# Antibody variants against a Staphylococcus aureus DUF1542 protein

The target was the DUF1542 domain-containing protein of Staphylococcus aureus.

Target sequence: KATSNQDVSQVQTAGNQAIEQVHANEIPKAKIDANKDVDKQVQALIDEIDQNPNLTDKEKQALKDRINQILQQGHNDINNAMTKEEIEQAKERLAQALQDIKDLVKAKEDAKNAIKALANAK

Starting antibody Fv, numbered sequentially along each chain: VH: QVQLVQSGAEVKKPGASVKVSCKGSGYISPLLTIHWVRQAPGQRLEWIGEIHLNNGKTKYNQKFKGRVTLTVDISASTAYMELSSLRSEDTAVYYCARSIVGSSGGPNIWGQGTLVTVSS VL: DVVMTQSPLSLPVTPGEPASISCRSSQSLLKSDGNNYLNWYLQKPGQSPQLLIYGASNRASGVPDRFSGSGSGTDFTLKISRVEAEDVGVYYCMQSLQTPYTFGQGTKVEIK

Predicted starting complex, target first:
Amino acid sequence: KATSNQDVSQVQTAGNQAIEQVHANEIPKAKIDANKDVDKQVQALIDEIDQNPNLTDKEKQALKDRINQILQQGHNDINNAMTKEEIEQAKERLAQALQDIKDLVKAKEDAKNAIKALANAK
Amino acid sequence: QVQLVQSGAEVKKPGASVKVSCKGSGYISPLLTIHWVRQAPGQRLEWIGEIHLNNGKTKYNQKFKGRVTLTVDISASTAYMELSSLRSEDTAVYYCARSIVGSSGGPNIWGQGTLVTVSS
Amino acid sequence: DVVMTQSPLSLPVTPGEPASISCRSSQSLLKSDGNNYLNWYLQKPGQSPQLLIYGASNRASGVPDRFSGSGSGTDFTLKISRVEAEDVGVYYCMQSLQTPYTFGQGTKVEIK
């Protein structure tokens, strides 16, 4: 007998443990990178909102509070993720929620510009 | 997984200082405000102060009048609270917590807390 | 400083029944931006506080819809439509309008 059943089982177990350690190490780094990415997206949107002349202070504060909750949920989802796929899904949910905010801001801006155009035409 | 990990419990004598650390998981966002809040045994939560990570500006509860200093080391992803001239009434669990700069709400992610015991 | 006063301070409850907690501030928490700077936290036994409600009535992400907040100005209410065993702990209101931010005394909710 060149190899016992015990020897084969030990090699398989060691290999599985090594694969699990590689995946475990990849996940913490992927979470850090994902959190940095979502922070960049959020900061860009906050800056855009702060600079928008078509928004009142009340509107700006309400939007920033919603963005804070979106970011909190995004951070929680990323930190609770167990796979890279789950991390990407968390990033996508956050990106969609931020896009909904962008769409709302654009709609408010378009409506204000349309009112200005009507006033000028009269 | 905990986003804010605080340093371990400490036992101090009156008149000493304590420095509690609050570490992010390899990254601490410049978008954050880090708050410090304490809770003495059986008592309500008490806000100590905050530091804005985007510009380093601090605000302090005047109750602590010059005894508290909040700092952050961005490269270490760590915020610190130092409380000096300790008294027995400073015995409490000290929490760090975070919110987003400019948010109207209170902090929404909290560290696990650090027990500081001041006794002779 | 803004004084926050909660009632009741102790609230024994039966699972499945509603619960209601009151919070009163010594000053209006309604700012010119139309927002009430009032938050609700739950501190479960042995845990850090967790945010339930911000802006008086907005549920934080992940908070079950059995929790709701209402009120404006100086009078605020947290309601739990059907208390569950996991809802035990101490509930705090907190104002975030002006520093120092201040908390109520806490309301201990426990199963009777």

All structures and outcomes below were computational predictions, and none was tested by experiment.

## 1. Heavy-chain G102L / light-chain K31H

In the starting design, the first parent, heavy-chain G102 made a backbone hydrogen bond to target Q61, while light-chain K31 had no steady contact. Replacing them with leucine and histidine was expected to hurt. The mutant could not be placed confidently on the target, leaving the cause unclear.

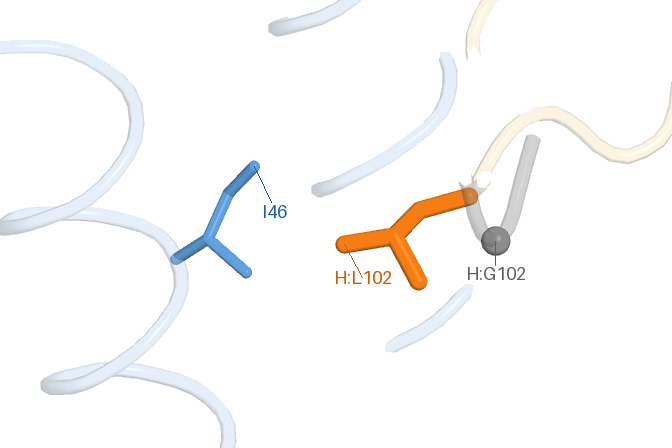
Heavy-chain G102L is shown with target I46, with the old side chain gray, the new one orange and target residues blue. Dashes in these pictures mark polar contacts in a single prediction; some don't hold up in repeat predictions, and the text doesn't count them.

## 2. Heavy-chain G102L/G105M

The same leucine was paired with methionine at heavy-chain G105, which had no regular partner on the target. This pair was also expected to hurt. No reliable complex emerged; removing two glycines may have restricted the shapes open to CDR-H3.

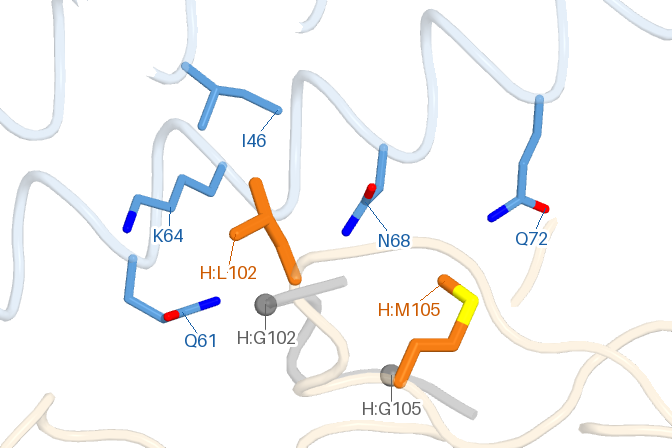
Heavy-chain G102L/G105M appears with target I46, Q61, K64, N68 and Q72.

## 3. Heavy-chain G102L

Leucine alone replaced the glycine that bonded to target Q61. The change was expected to hurt, and the parent stayed. With the binding geometry again uncertain, contacts could not explain why leucine suited this parent poorly.

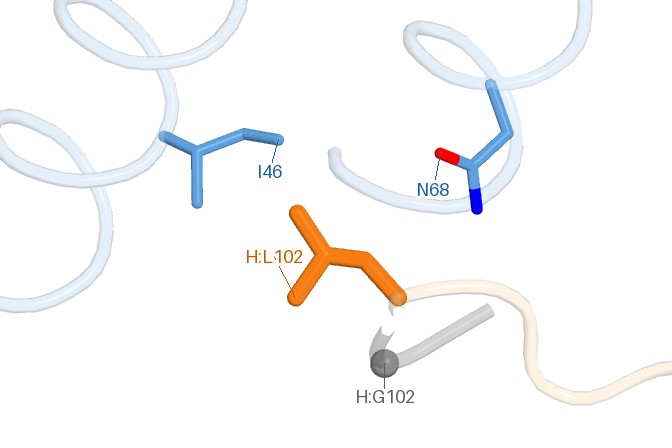
Heavy-chain G102L is drawn with target I46 and N68.

## 4. Heavy-chain P30I/I100F/N108D

Heavy-chain P30 had no steady contact, heavy-chain I100 lay against target N68 and L71, and heavy-chain N108 met target Q72. Changing all three was expected to help, and the mutant became the parent.

The phenylalanine kept target N68 and L71 and added Q72, while the new isoleucine grazed target D39 and the aspartate only brushed Q72. Light-chain S32 gained a hydrogen bond to target D57, which light-chain D33 also contacted. Heavy-chain R98 lost its bond to target H75, and light-chain Y54 left target Q69. Broader aromatic packing or a CDR-H1 freed of proline may have contributed, but no change was tested separately.

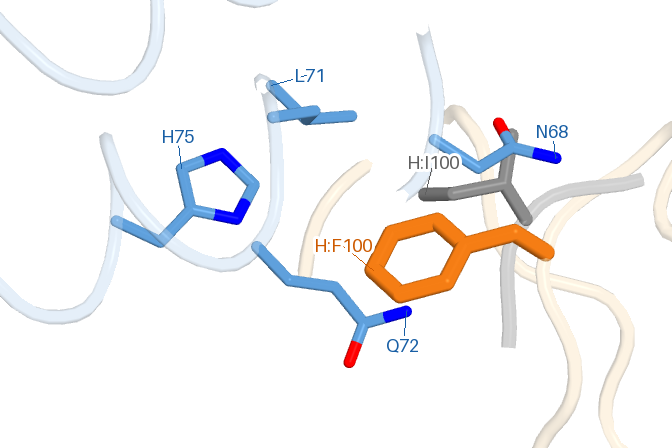
Heavy-chain I100F is shown with target N68, L71, Q72 and H75.

## 5. Heavy-chain Y27R

Arginine replaced a tyrosine that rested against target N35, K36, D39 and H75 and hydrogen-bonded to D39. This single change was expected to hurt badly. No dependable arrangement was found. Although arginine can pair with aspartate, it probably could not reproduce the ring's fit against the helix, and target K36 may have repelled it.

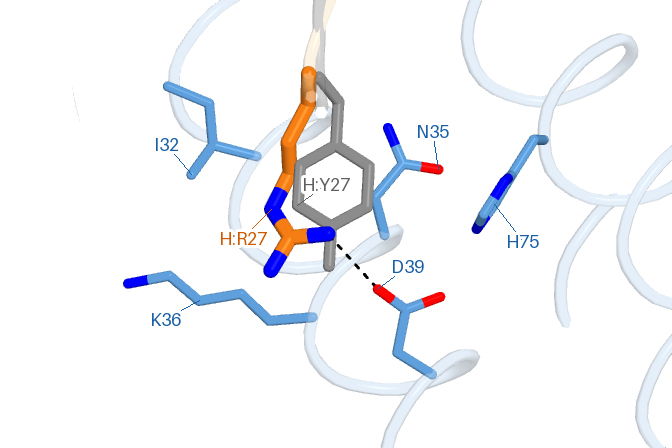
Heavy-chain Y27R appears with target I32, N35, K36, D39 and H75.

## 6. Heavy-chain S29A/F100V

Heavy-chain S29 hydrogen-bonded to target D39, and heavy-chain F100 covered target N68, L71 and Q72. Trimming both was expected to hurt greatly, and the mutant's position was unresolved. Alanine lacks the hydroxyl and valine has less reach, so either loss could have been responsible.

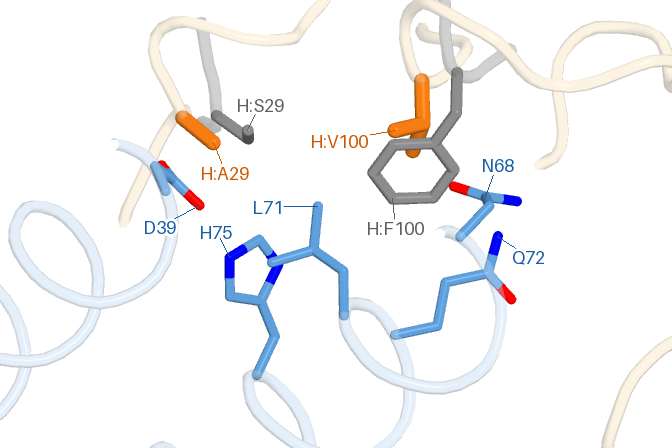
Heavy-chain S29A/F100V is drawn with target D39, N68, L71, Q72 and H75.

## 7. Heavy-chain L31W/S103R

Heavy-chain L31 nestled among target D39, V42, Q43 and L71, whereas heavy-chain S103 only skimmed target Q61, D65 and N68. The larger replacements were expected to hurt severely. New contacts could not be assigned. Tryptophan may have crowded the leucine's site, though the arginine could also have interfered.

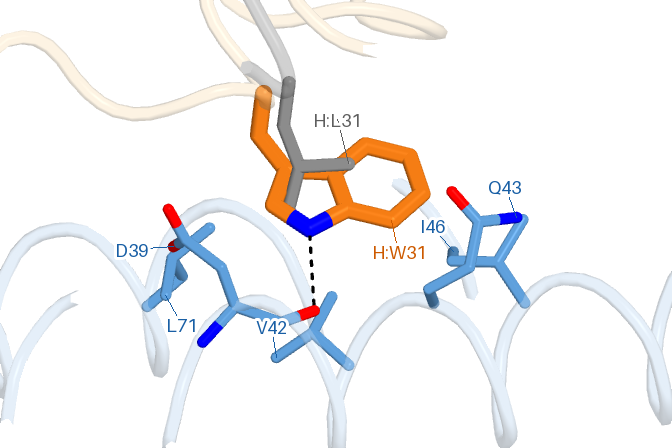
Heavy-chain L31W is shown with target D39, V42, Q43, I46 and L71.

## 8. Heavy-chain L31T/S103T/S104H

Threonines went into the same two positions, and histidine replaced heavy-chain S104, which touched target Q61 and bonded to D65 through both backbone and side chain. Together they were expected to hurt substantially. The complex was poorly defined. Short, polar threonine plausibly covered target V42 and L71 less well than leucine, but its effect was not isolated.

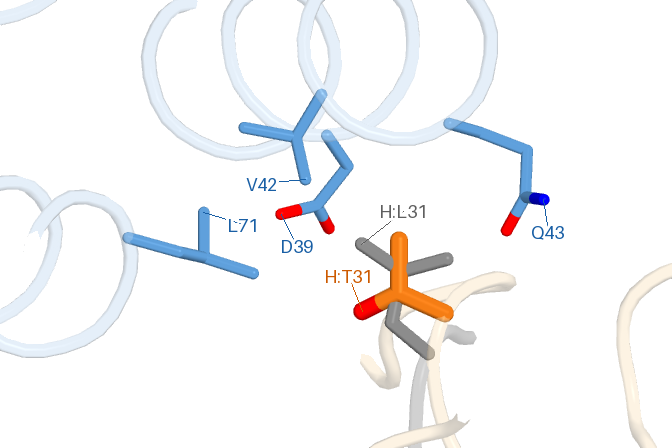
Heavy-chain L31T appears with target D39, V42, Q43 and L71.

## 9. Heavy-chain L31R / light-chain D33K/N35W

Besides the leucine next to target V42, this mutant altered light-chain D33, which contacted target D57 and Q61, and light-chain N35, which grazed target Q61 and D65. It was expected to hurt a great deal and gave no trustworthy placement. Adding positive charge near the target's aspartates apparently could not compensate for disturbed packing.

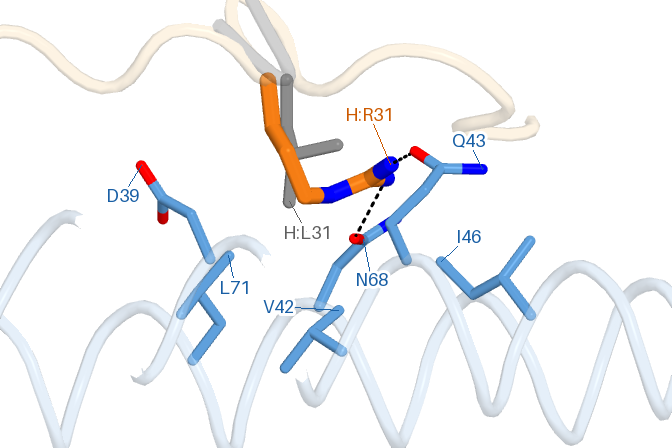
Heavy-chain L31R is drawn with target D39, V42, Q43, I46, N68 and L71.

## 10. Heavy-chain L31H/N54Y/S104Y

Rings replaced the leucine beside target V42, an asparagine in faint contact with target Q43, and the serine bonded to target D65. The combination was expected to hurt sharply. No clear binding mode remained, so the effects of added bulk and lost contacts could not be separated.

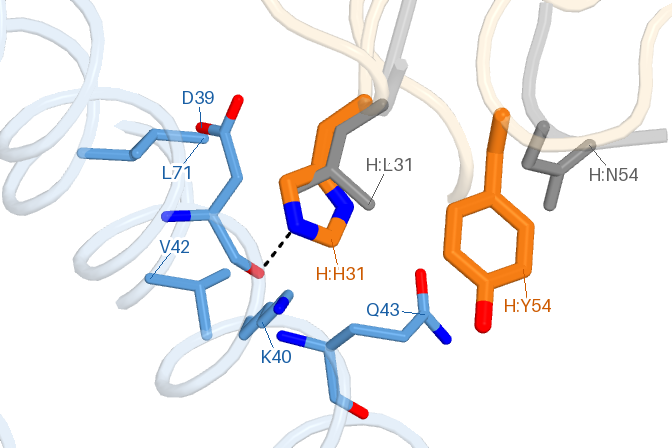
Heavy-chain L31H/N54Y is shown with target D39, K40, V42, Q43 and L71.

## 11. Heavy-chain Y27T/L31G/S104Q

Heavy-chain Y27 and L31 both pressed against target D39 and its neighbours, while heavy-chain S104 bonded to target D65. Exchanging the three was expected to hurt heavily. The prediction settled on no firm orientation, perhaps because threonine and glycine stripped much of the packing surface from CDR-H1.

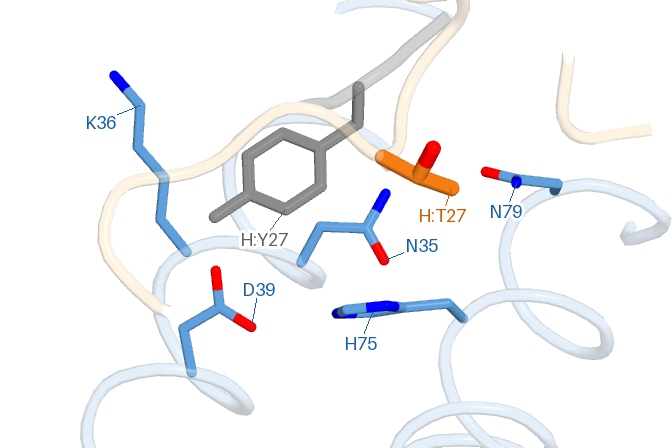
Heavy-chain Y27T is laid onto the parent's pose, with target N35, K36, D39, H75 and N79.

## 12. Heavy-chain G102L

Leucine again replaced the glycine whose backbone bonded to target Q61, now in the parent carrying heavy-chain P30I/I100F/N108D. Here it was expected to help, and it was carried forward.

The leucine lay against target I46, K64, I67 and N68. Heavy-chain I30 gained packing with target K40, heavy-chain N54 with target Q43, and light-chain S32 with target D57. Heavy-chain F100 left target Q72, and heavy-chain S104 lost its hold on target Q61 and D65. Covering two isoleucines and a lysine's hydrocarbon stem probably outweighed those losses. The contrast with mutant 3 suggested that the earlier changes had positioned the loop to use this patch.

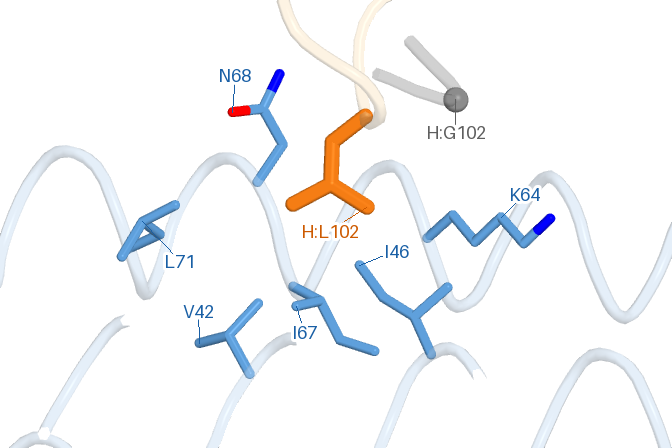
Heavy-chain G102L appears with target V42, I46, K64, I67, N68 and L71.

## 13. Heavy-chain S29G / light-chain S32G/Y37S

Heavy-chain S29 hydrogen-bonded to target D39 and light-chain S32 to target D57, while light-chain Y37 scarcely reached target Q61. Shrinking all three was expected to hurt badly. The mutant had no convincing position, possibly because both aspartates had lost a hydroxyl partner or because the glycines loosened the loops.

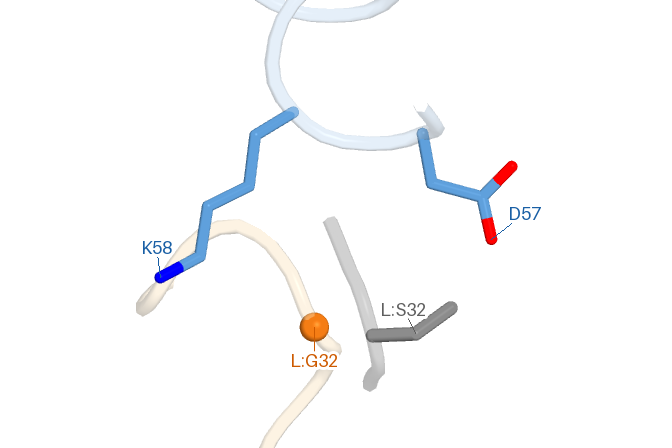
Light-chain S32G is laid onto the parent's pose, with target D57 and K58.

## 14. Heavy-chain Y27W/L31R

Tryptophan replaced the tyrosine lying along target N35, K36 and D39, and arginine replaced the leucine touching target D39, V42, Q43 and L71. The pair was expected to hurt severely, and the interface could not be modelled reliably. Losing the tyrosine hydroxyl and putting charge on a partly nonpolar site were both plausible causes.

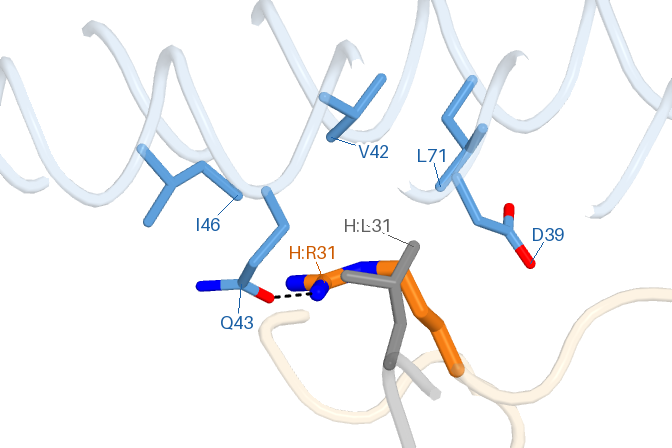
Heavy-chain L31R is drawn with target D39, V42, Q43, I46 and L71.

## 15. Heavy-chain L31H/V101F

The same leucine became histidine, and heavy-chain V101, which brushed target I46, became phenylalanine. These changes were expected to hurt greatly.

Histidine still met target D39, V42 and L71 and hydrogen-bonded to Q43, but the new phenylalanine found no steady partner. The packing that mutant 12 had added at target K40, Q43 and D57 disappeared. Instead, heavy-chain Y27 reached target H75, heavy-chain F100 regained target Q72, and the heavy-chain I30 backbone bonded to target D39. Either change may have shifted the antibody into a poorer fit despite the new hydrogen bonds.

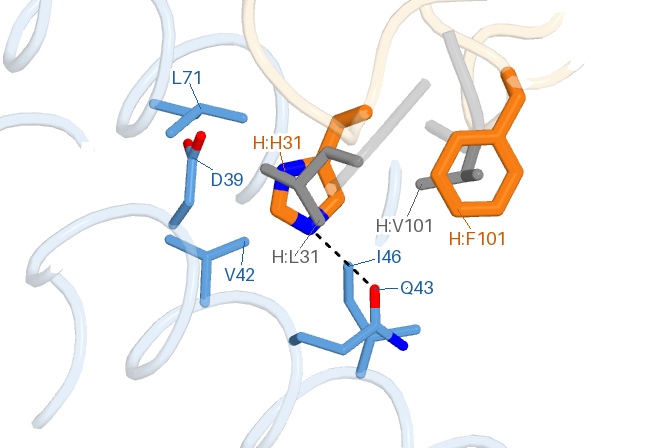
Heavy-chain L31H/V101F is shown with target D39, V42, Q43, I46 and L71.

## 16. Heavy-chain S104T / light-chain K31H

Neither heavy-chain S104 nor light-chain K31 touched the target consistently in this parent. Substituting threonine and histidine was expected to help, making this mutant the new parent. The threonine grazed target Q61 and the histidine target D57, contacts too slight to explain the gain.

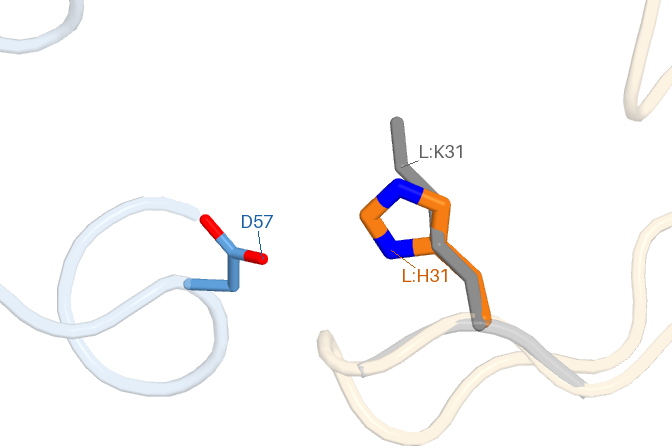
Light-chain K31H appears with target D57, with the previous parent laid onto the new pose.

## 17. Heavy-chain Y27H/I30K/L31T

All three original residues contacted target D39. The tyrosine also met target N35 and K36, the isoleucine K40 and Q43, and the leucine V42 and Q43. Replacing them was expected to hurt substantially. No confident complex resulted, probably because the more polar side chains gave up packing along this helix.

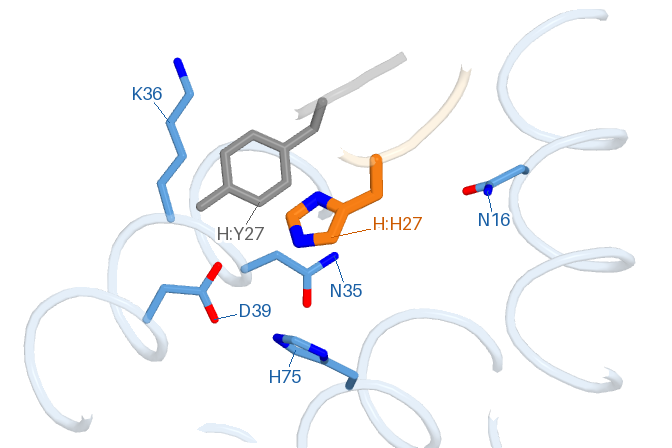
Heavy-chain Y27H is laid onto the parent's pose, with target N16, N35, K36, D39 and H75.

## The resulting design

Mutant 16 was the best overall, carrying heavy-chain P30I/I100F/G102L/S104T/N108D and light-chain K31H. Together these changes were expected to help greatly relative to the start, although the interface was predicted with only moderate confidence.

Final sequence: VH: QVQLVQSGAEVKKPGASVKVSCKGSGYISILLTIHWVRQAPGQRLEWIGEIHLNNGKTKYNQKFKGRVTLTVDISASTAYMELSSLRSEDTAVYYCARSFVLSTGGPDIWGQGTLVTVSS VL: DVVMTQSPLSLPVTPGEPASISCRSSQSLLHSDGNNYLNWYLQKPGQSPQLLIYGASNRASGVPDRFSGSGSGTDFTLKISRVEAEDVGVYYCMQSLQTPYTFGQGTKVEIK

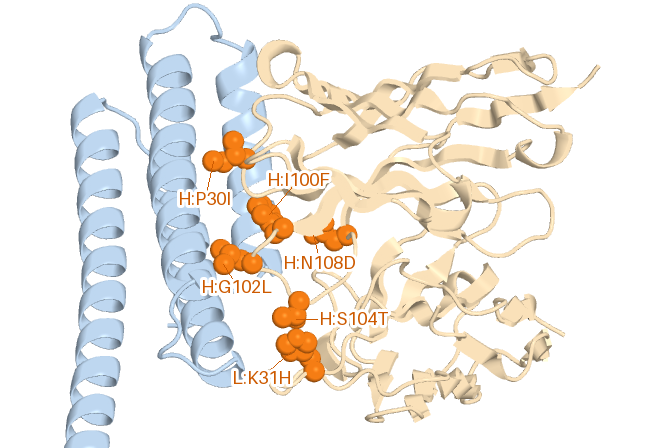
The final complex is shown with the target pale blue, the binder pale orange and side chains that differ from the start as orange spheres.

## What the predictions favored

The predictions favored a CDR-H1 fitted closely to the helix around target D39. Heavy-chain Y27 supplied a ring and a hydrogen bond, heavy-chain S29 a small hydrogen-bonding side chain, and heavy-chain I30 and L31 aliphatic packing, supported by heavy-chain N54 at target Q43. Among these, only heavy-chain Y27 was tested alone, although every mutant lacking heavy-chain L31 fared much worse.

They also favored leucine at heavy-chain position 102 against target I46 and I67, but only once heavy-chain P30I/I100F/N108D was present. Near target D57, the preferred design kept small polar residues, light-chain S32 and D33, with light-chain H31 and heavy-chain T104 helping as a pair at the margin.

The changes to avoid were arginine at heavy-chain position 27, combinations that removed the serine hydroxyls facing target D39 and D57, and combinations that made heavy-chain position 31 bulkier, smaller, polar or charged.